# Side-chain recognition between a minibinder and a transcriptional repressor

The target is a transcriptional repressor from Actinomycetota, or possibly one domain of it.

Target sequence: MGEDLHRAVADRLDLDGQRYTSGRRTLVETLVGATRPLTAAEVVTESDLSQSSAYRNLSVLEGAGVVHRVSGTDEFARFELAEDLTDHHHHHLICESCGVVRDFTVPDALEESVDALASQVARSAGFEVRDHRLDLFGHCADCRSATQV

The site includes the target's helical residues A40, Q51, S52, Y55, R56, L58, S59, E62 and G63, strand residues R69 and F79, and a loop from D74 to A77. The binder is a 68-residue miniprotein that faces this surface with two helices.

Starting binder sequence: QFFDFKEYEGLSRNELEKSYEKNYFKMIDYFKEKYKKAGDKDKPKVKQEKEDFLDEFDEKYEEIMKKQ

Structure prediction before any mutation:
């Protein structure tokens, strides 16, 4: 199921001079199982790693490009696997009320349209465009329900 | 300095967690730059210095959390 993922992670860690320890594997599995980017505190809770181990492993995985930080509105950083280690280009829904960050994907045809737009903009601006990120800001269902009752 | 444990007095658990995360990654980013700039002979020393700082930081944080 995830052996190709773990091999890719191990290769990136090796390129950064790092070992793919059991603690790092546990952390990666925690992030794979999550339906959204997790705060460091959530990683501690969900992985059952000690706080010091979880934080140190997150920093190693981030340094190797396995994990990326995602900004929320609540001053806590969130972490997810790098998108090129997963099957899909992921974007973020960010609640301005509670700070929750959730993943979403768009159909491939829409991603191709975004890529075409980015190419068009790059040509007109004289830029080389390497990547894009799409963050949508608003209010989650729970926060909307609280205000619309 | 990356931390001043006096500033942790009276903080809520949420405030302590926020402060821990902020200071932790500030230390990581500092040592990442120091490591990058170090000569090859000094890189092991920078790596050890980082580990010593993180160990001390975690020890002091745990002491504060026990006093809650």

All structures and outcomes here come from computation, and none from a laboratory measurement. Each variant is made from the best design so far and compared with it.

1. D55V, in the binder's second helix, reduces predicted binding. The original aspartate forms a salt bridge with the target's R56. Valine has no charge to offer and is less suited to a helix, either of which could explain the loss. The variant cannot be placed reliably on the target, so its contacts are unknown, and D55 stays.

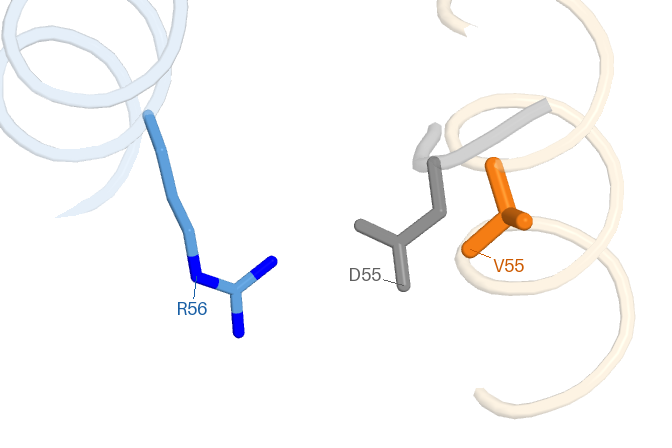
Binder edit D55V beside the target's R56, with the old side chain in gray, the new one in orange and target residues in blue. Throughout, dashed lines are the polar contacts of just the one model drawn; the discussion ignores those that don't recur across predictions.

2. With F25Q, in the first helix, predicted binding is much weaker. The phenylalanine rests against the target's Y55, R69 and F79, where two aromatic rings and an arginine offer broad surfaces to another ring. Flexible, polar glutamine is probably a poor substitute, although the modelled complex is too uncertain to show where it goes. The edit is dropped.

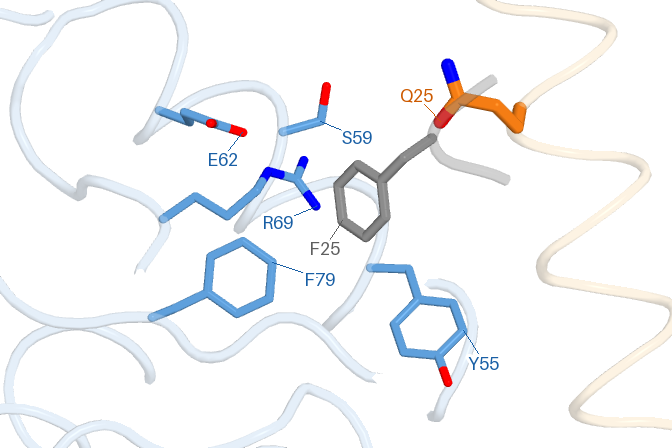
Binder edit F25Q with the target's Y55, S59, E62, R69 and F79.

3. Y20R, also in the first helix, leaves predicted binding about unchanged. Tyrosine lies against the target's Q51 and Y55. Arginine keeps the Q51 contact and adds a hydrogen bond to it, but no longer meets Y55. The polar gain may offset the aromatic loss in this design, and Y20 is retained.

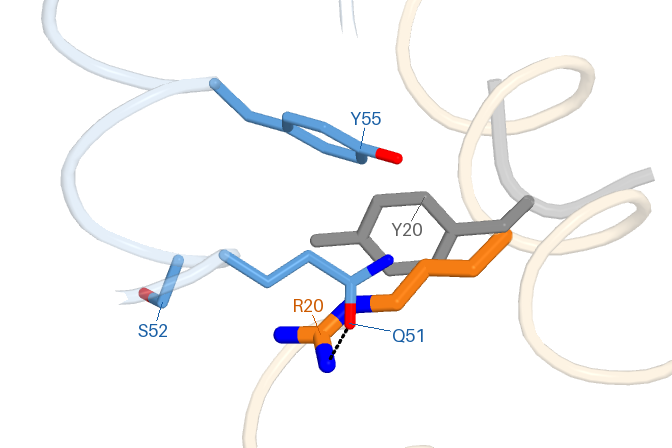
Binder edit Y20R with the target's Q51, S52 and Y55.

4. Y61N, in the second helix, makes no real difference to predicted binding. Both the large tyrosine and the small asparagine only graze the target's Q51, so there seems to be little interaction to lose. The edit is not kept.

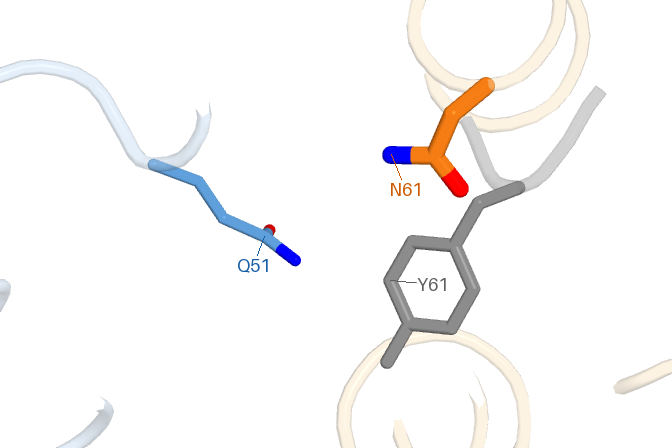
Binder edit Y61N near the target's Q51.

5. Together, the first-helix edits E17I and F25L are expected to hurt binding. Binder E17 has only marginal contact with the target's A41 and F76, whereas F25 sits among Y55, R69 and F79. Leucine preserves hydrophobicity but lacks a flat ring, which makes it the likelier cause. However, the edits are not separated and no dependable binding arrangement emerges. Both are discarded.

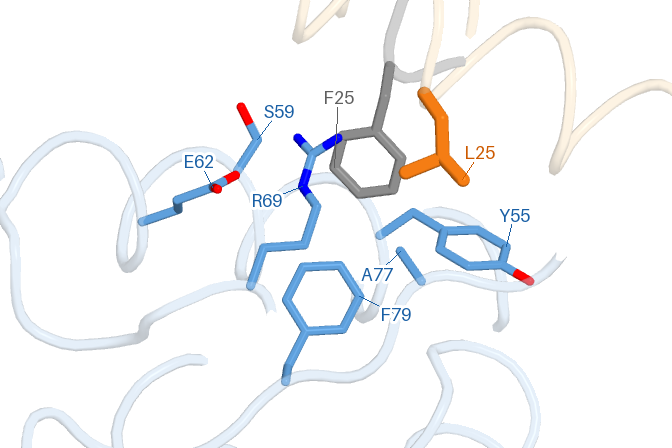
Binder edit F25L with the target's Y55, S59, E62, R69, A77 and F79.

6. Predicted binding is essentially unchanged by Y24W and D29Q, both in the first helix. Tryptophan preserves the tyrosine's contacts with the target's Y55 and R56, and trades a hydrogen bond to the R56 backbone for one to S59. Glutamine gives up the aspartate's salt bridge with target R69. Elsewhere, binder E17 settles against F76 and E21 gains a hydrogen bond to Y55, while binder I28 and L54 lose their packing with S59 and R56. These shifts may cancel, and neither edit is kept.

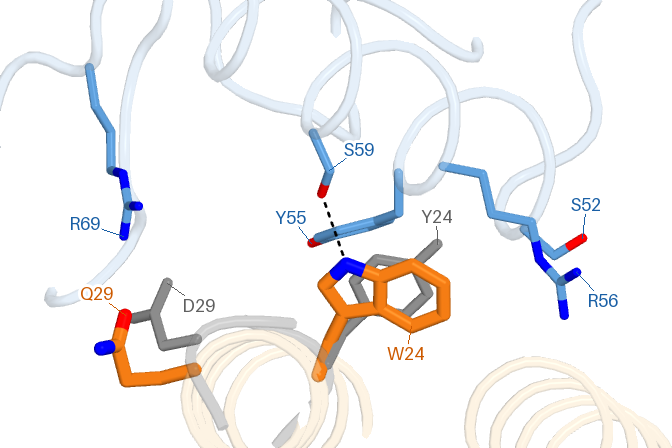
Binder edits Y24W and D29Q with the target's S52, Y55, R56, S59 and R69.

7. I28L in the first helix and D55P in the second give weaker predicted binding. The isoleucine originally touches the target's S59, and the aspartate pairs with R56. Leucine is a conservative replacement, but proline removes a charge and tends to break a helix. D55P is therefore the stronger suspect, in line with D55V, though the variant's placement is too uncertain to check this. Both are set aside.

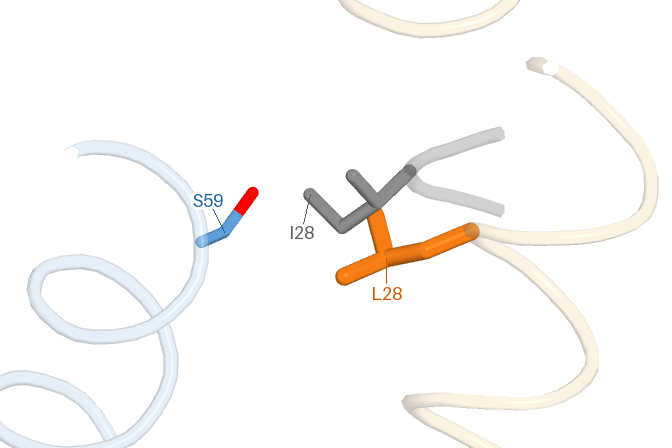
Binder edit I28L beside the target's S59.

8. E21L, in the first helix, is expected to reduce affinity sharply. The glutamate fits against the target's Y55 and F76 and hydrogen-bonds to the backbone of A77. Leucine could suit the aromatic neighbors but cannot accept that bond, suggesting that the position needs a polar tip. No trustworthy complex is obtained, and E21 remains.

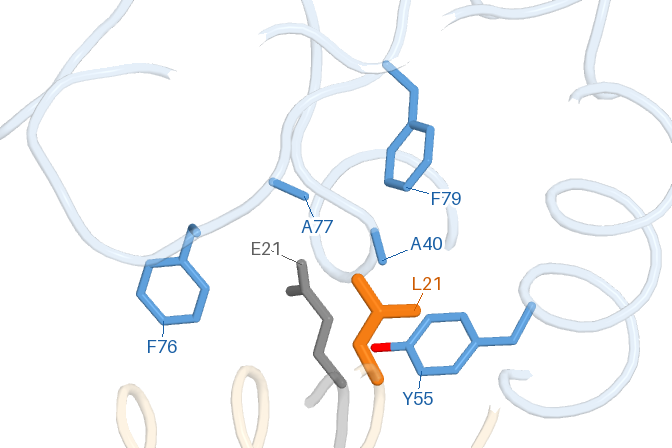
Binder edit E21L with the target's A40, Y55, F76, A77 and F79.

9. With Y24F, in the first helix, predicted binding is greatly improved. Removing the hydroxyl sacrifices a hydrogen bond to the backbone of target R56, but the ring keeps its contacts with Y55 and R56 and now meets S59 too. Binder E17 gains contact with F76, and binder E21 and D58 form hydrogen bonds to Y55 and S52, respectively. A plain ring may seat more snugly and spare the cost of stripping water from a hydroxyl. This variant becomes the best design so far.

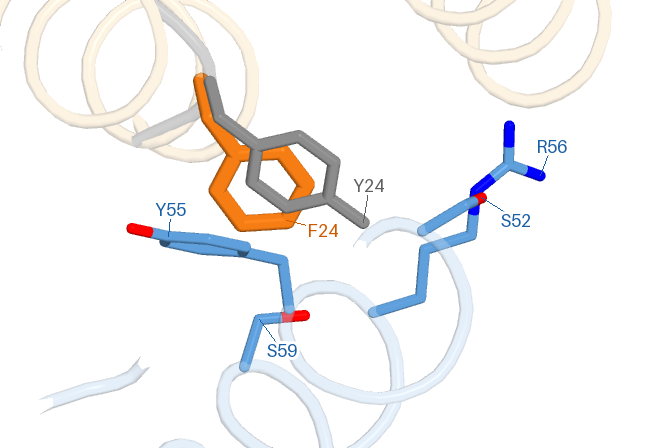
Binder edit Y24F with the target's S52, Y55, R56 and S59.

10. The first-helix pair E17N and E21N weakens predicted binding by a large margin. Residue 17 leaves the target's F76 and only brushes Q51. N21 retains the hydrogen bond to Y55 and the contacts with Y55 and F76, but loses the bond to the A77 backbone, perhaps because it is shorter. A salt bridge gained between binder D29 and target R69 does not compensate. The result echoes E21L, although either edit could contribute, and neither is kept.

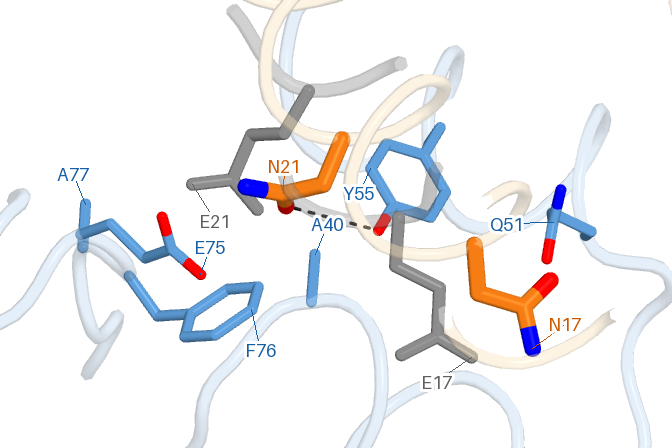
Binder edits E21N and E17N with the target's A40, Q51, Y55, E75, F76 and A77.

11. E17L in the first helix and L54E in the second are expected to hurt binding severely. L17 makes only slight contact with the target's F76, and residue 54 loses the hydrogen bond from its own backbone to R56. Binder F24 and E51 also lose their contacts with R56, and Y20 leaves Q51 as Y61 meets it. An extra acid near an arginine might look attractive, but here it may unsettle the arrangement that holds R56. The pair is rejected, with the share of each edit unresolved.

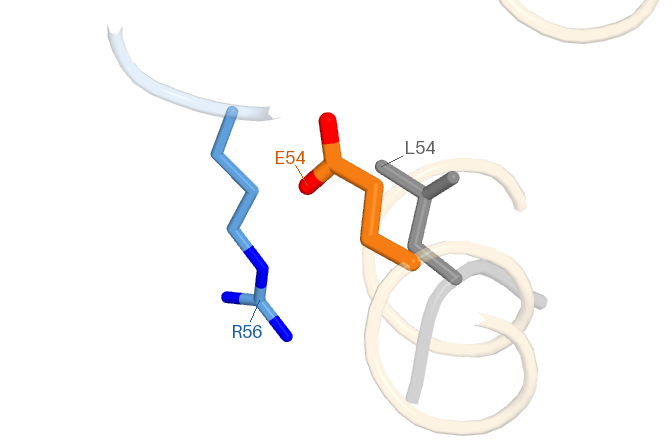
Binder edit L54E beside the target's R56.

12. Y20R, now made alongside F24, reduces predicted binding. Arginine again gains a hydrogen bond to the target's Q51 and gives up Y55. This time binder E21 also loses its hydrogen bond to Y55, E17 leaves F76, and K18 loses a salt bridge with E75. New contacts from binder E21 to A40 and K22 to E75 apparently fall short. An edit that was neutral before may now cost more because it disturbs contacts that arrived with F24, so Y20 stays.

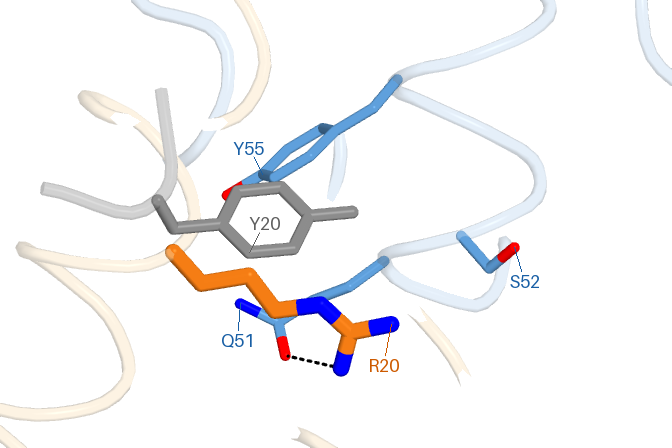
Binder edit Y20R with the target's Q51, S52 and Y55.

13. Predicted binding is far weaker with F25D and I28N in the first helix. D25 makes a salt bridge with the target's R69 and a hydrogen bond to Y55, but loses F79, while N28 no longer holds against S59. Binder E21 loses its bonds to Y55 and A77, and N14, E17 and Y20 find new contacts, suggesting a shifted helix. Polar pairings appear unable to replace the hydrophobic bulk that the two edits remove, and both are dropped.

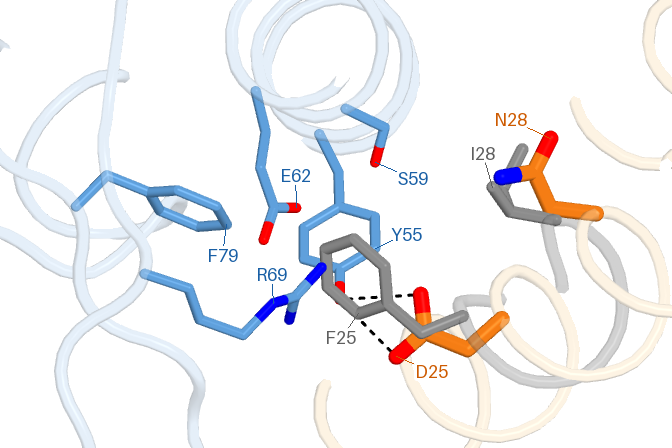
Binder edits F25D and I28N with the target's Y55, S59, E62, R69 and F79.

14. F25W and K32R, both in the first helix, are expected to enhance affinity. Tryptophan keeps the contacts with the target's R69 and F79 and exchanges Y55 for S59. Where lysine had no lasting partner, arginine forms a salt bridge with target E62 and a hydrogen bond to the S59 backbone, despite lying near the like charge of R69. The larger ring, the new polar contacts or both could account for the gain. The two are carried forward in the best design so far.

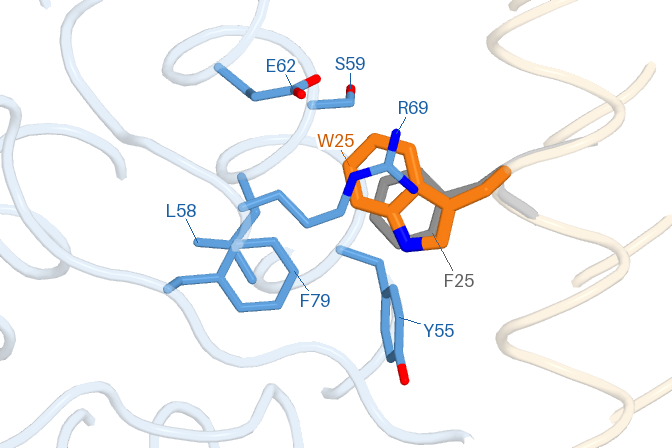
Binder edit F25W with the target's Y55, L58, S59, E62, R69 and F79.

15. E17L and K18R, neighbors in the first helix, leave predicted binding much as it was. Leucine touches the target's F76 as glutamate did. Arginine reproduces the lysine's contacts with E75 and F76, including the salt bridge to E75. This tolerance of L17 points toward L54E as the problem in variant 11, though the backgrounds differ. Neither edit is adopted.

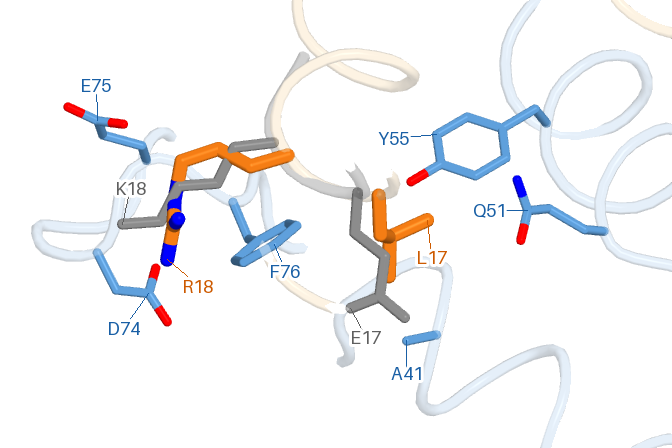
Binder edits K18R and E17L with the target's A41, Q51, Y55, D74, E75 and F76.

16. D4N, in a loop near the binder's N-terminus, has no appreciable effect on predicted binding. Neither side chain engages the target, which probably explains why the charge is dispensable. D4 is retained.

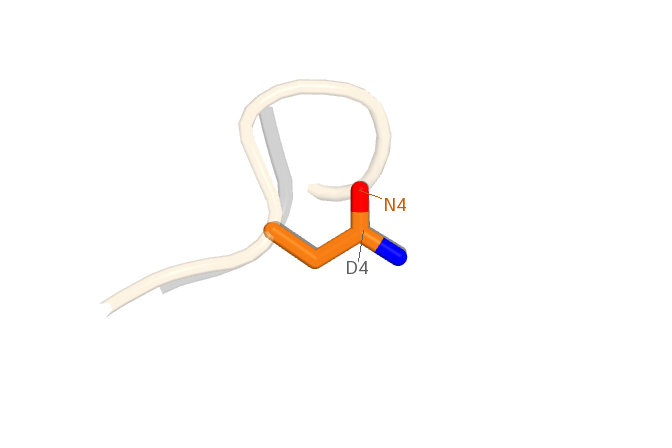
Binder edit D4N, with no target residue close enough to be drawn.

17. With F24Y in the first helix and E51D in the second, predicted binding is greatly reduced. The restored hydroxyl bonds to the backbone of the target's Y55 and R56, but the ring loses S59. The shorter D51 loses the salt bridge with R56. Binder D58 also loses its hydrogen bond to S52, while W25 gains contacts with Y55 and L58. Variant 9 gives reason to suspect the tyrosine, but the shortened acid may matter too. Both edits are discarded.

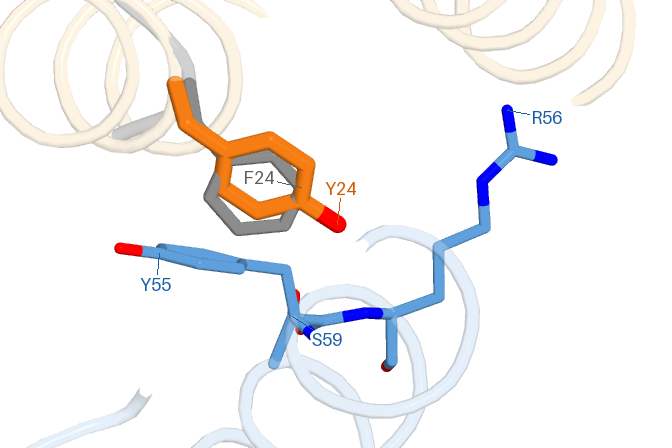
Binder edit F24Y with the target's Y55, R56 and S59.

18. Predicted binding is about the same with M27I, in the first helix. Neither methionine nor isoleucine maintains contact with the target, so this hydrophobic exchange seems to leave the interface alone. It is not kept.

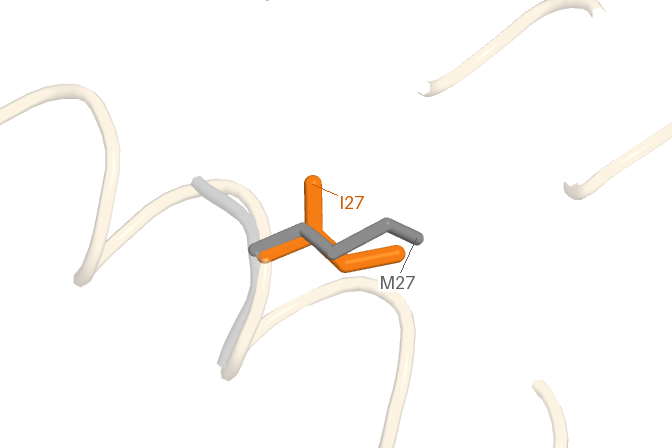
Binder edit M27I, with no target residue close enough to be drawn.

The best design overall is variant 14, which carries Y24F, F25W and K32R. Its interface is modelled with confidence, and its predicted binding is far stronger than that of the starting design.

Final binder sequence: QFFDFKEYEGLSRNELEKSYEKNFWKMIDYFREKYKKAGDKDKPKVKQEKEDFLDEFDEKYEEIMKKQ

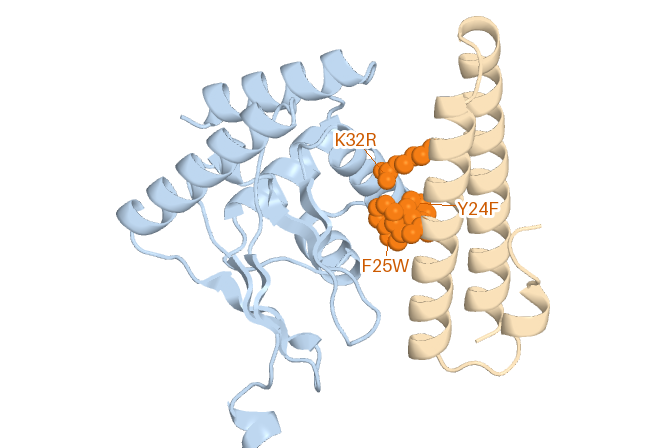
The whole final complex, with the target in pale blue, the binder in pale orange and the side chains that differ from the start as orange spheres.

The predictions favor an aromatic center on the binder's first helix. Position 24 does best with phenylalanine against the target's Y55, R56 and S59, and position 25 with a large ring against R69 and F79. Binder Y20 covers Q51 and Y55, and I28 meets S59. Tryptophan at 25 is favored in combination with R32, which reaches target E62.

Around this center, the predictions favor polar groups with the right reach. Binder E21 links Y55 to the A77 backbone, and lysine or arginine at 18 pairs with E75. On the second helix, E51, D55 and D58 surround the target's R56, with L54 alongside. Binder positions 4, 27 and 61 tolerate the edits tried.

The changes to avoid, on these predictions, are a nonaromatic residue at 25, a hydroxyl on the ring at 24, arginine at 20 alongside F24, and replacement of E21 or D55. Shortening E51 or adding an acid at 54 is also suspect, though each was tried only with another edit. A new hydrogen bond or salt bridge is not expected to help if it comes at the expense of the surrounding fit.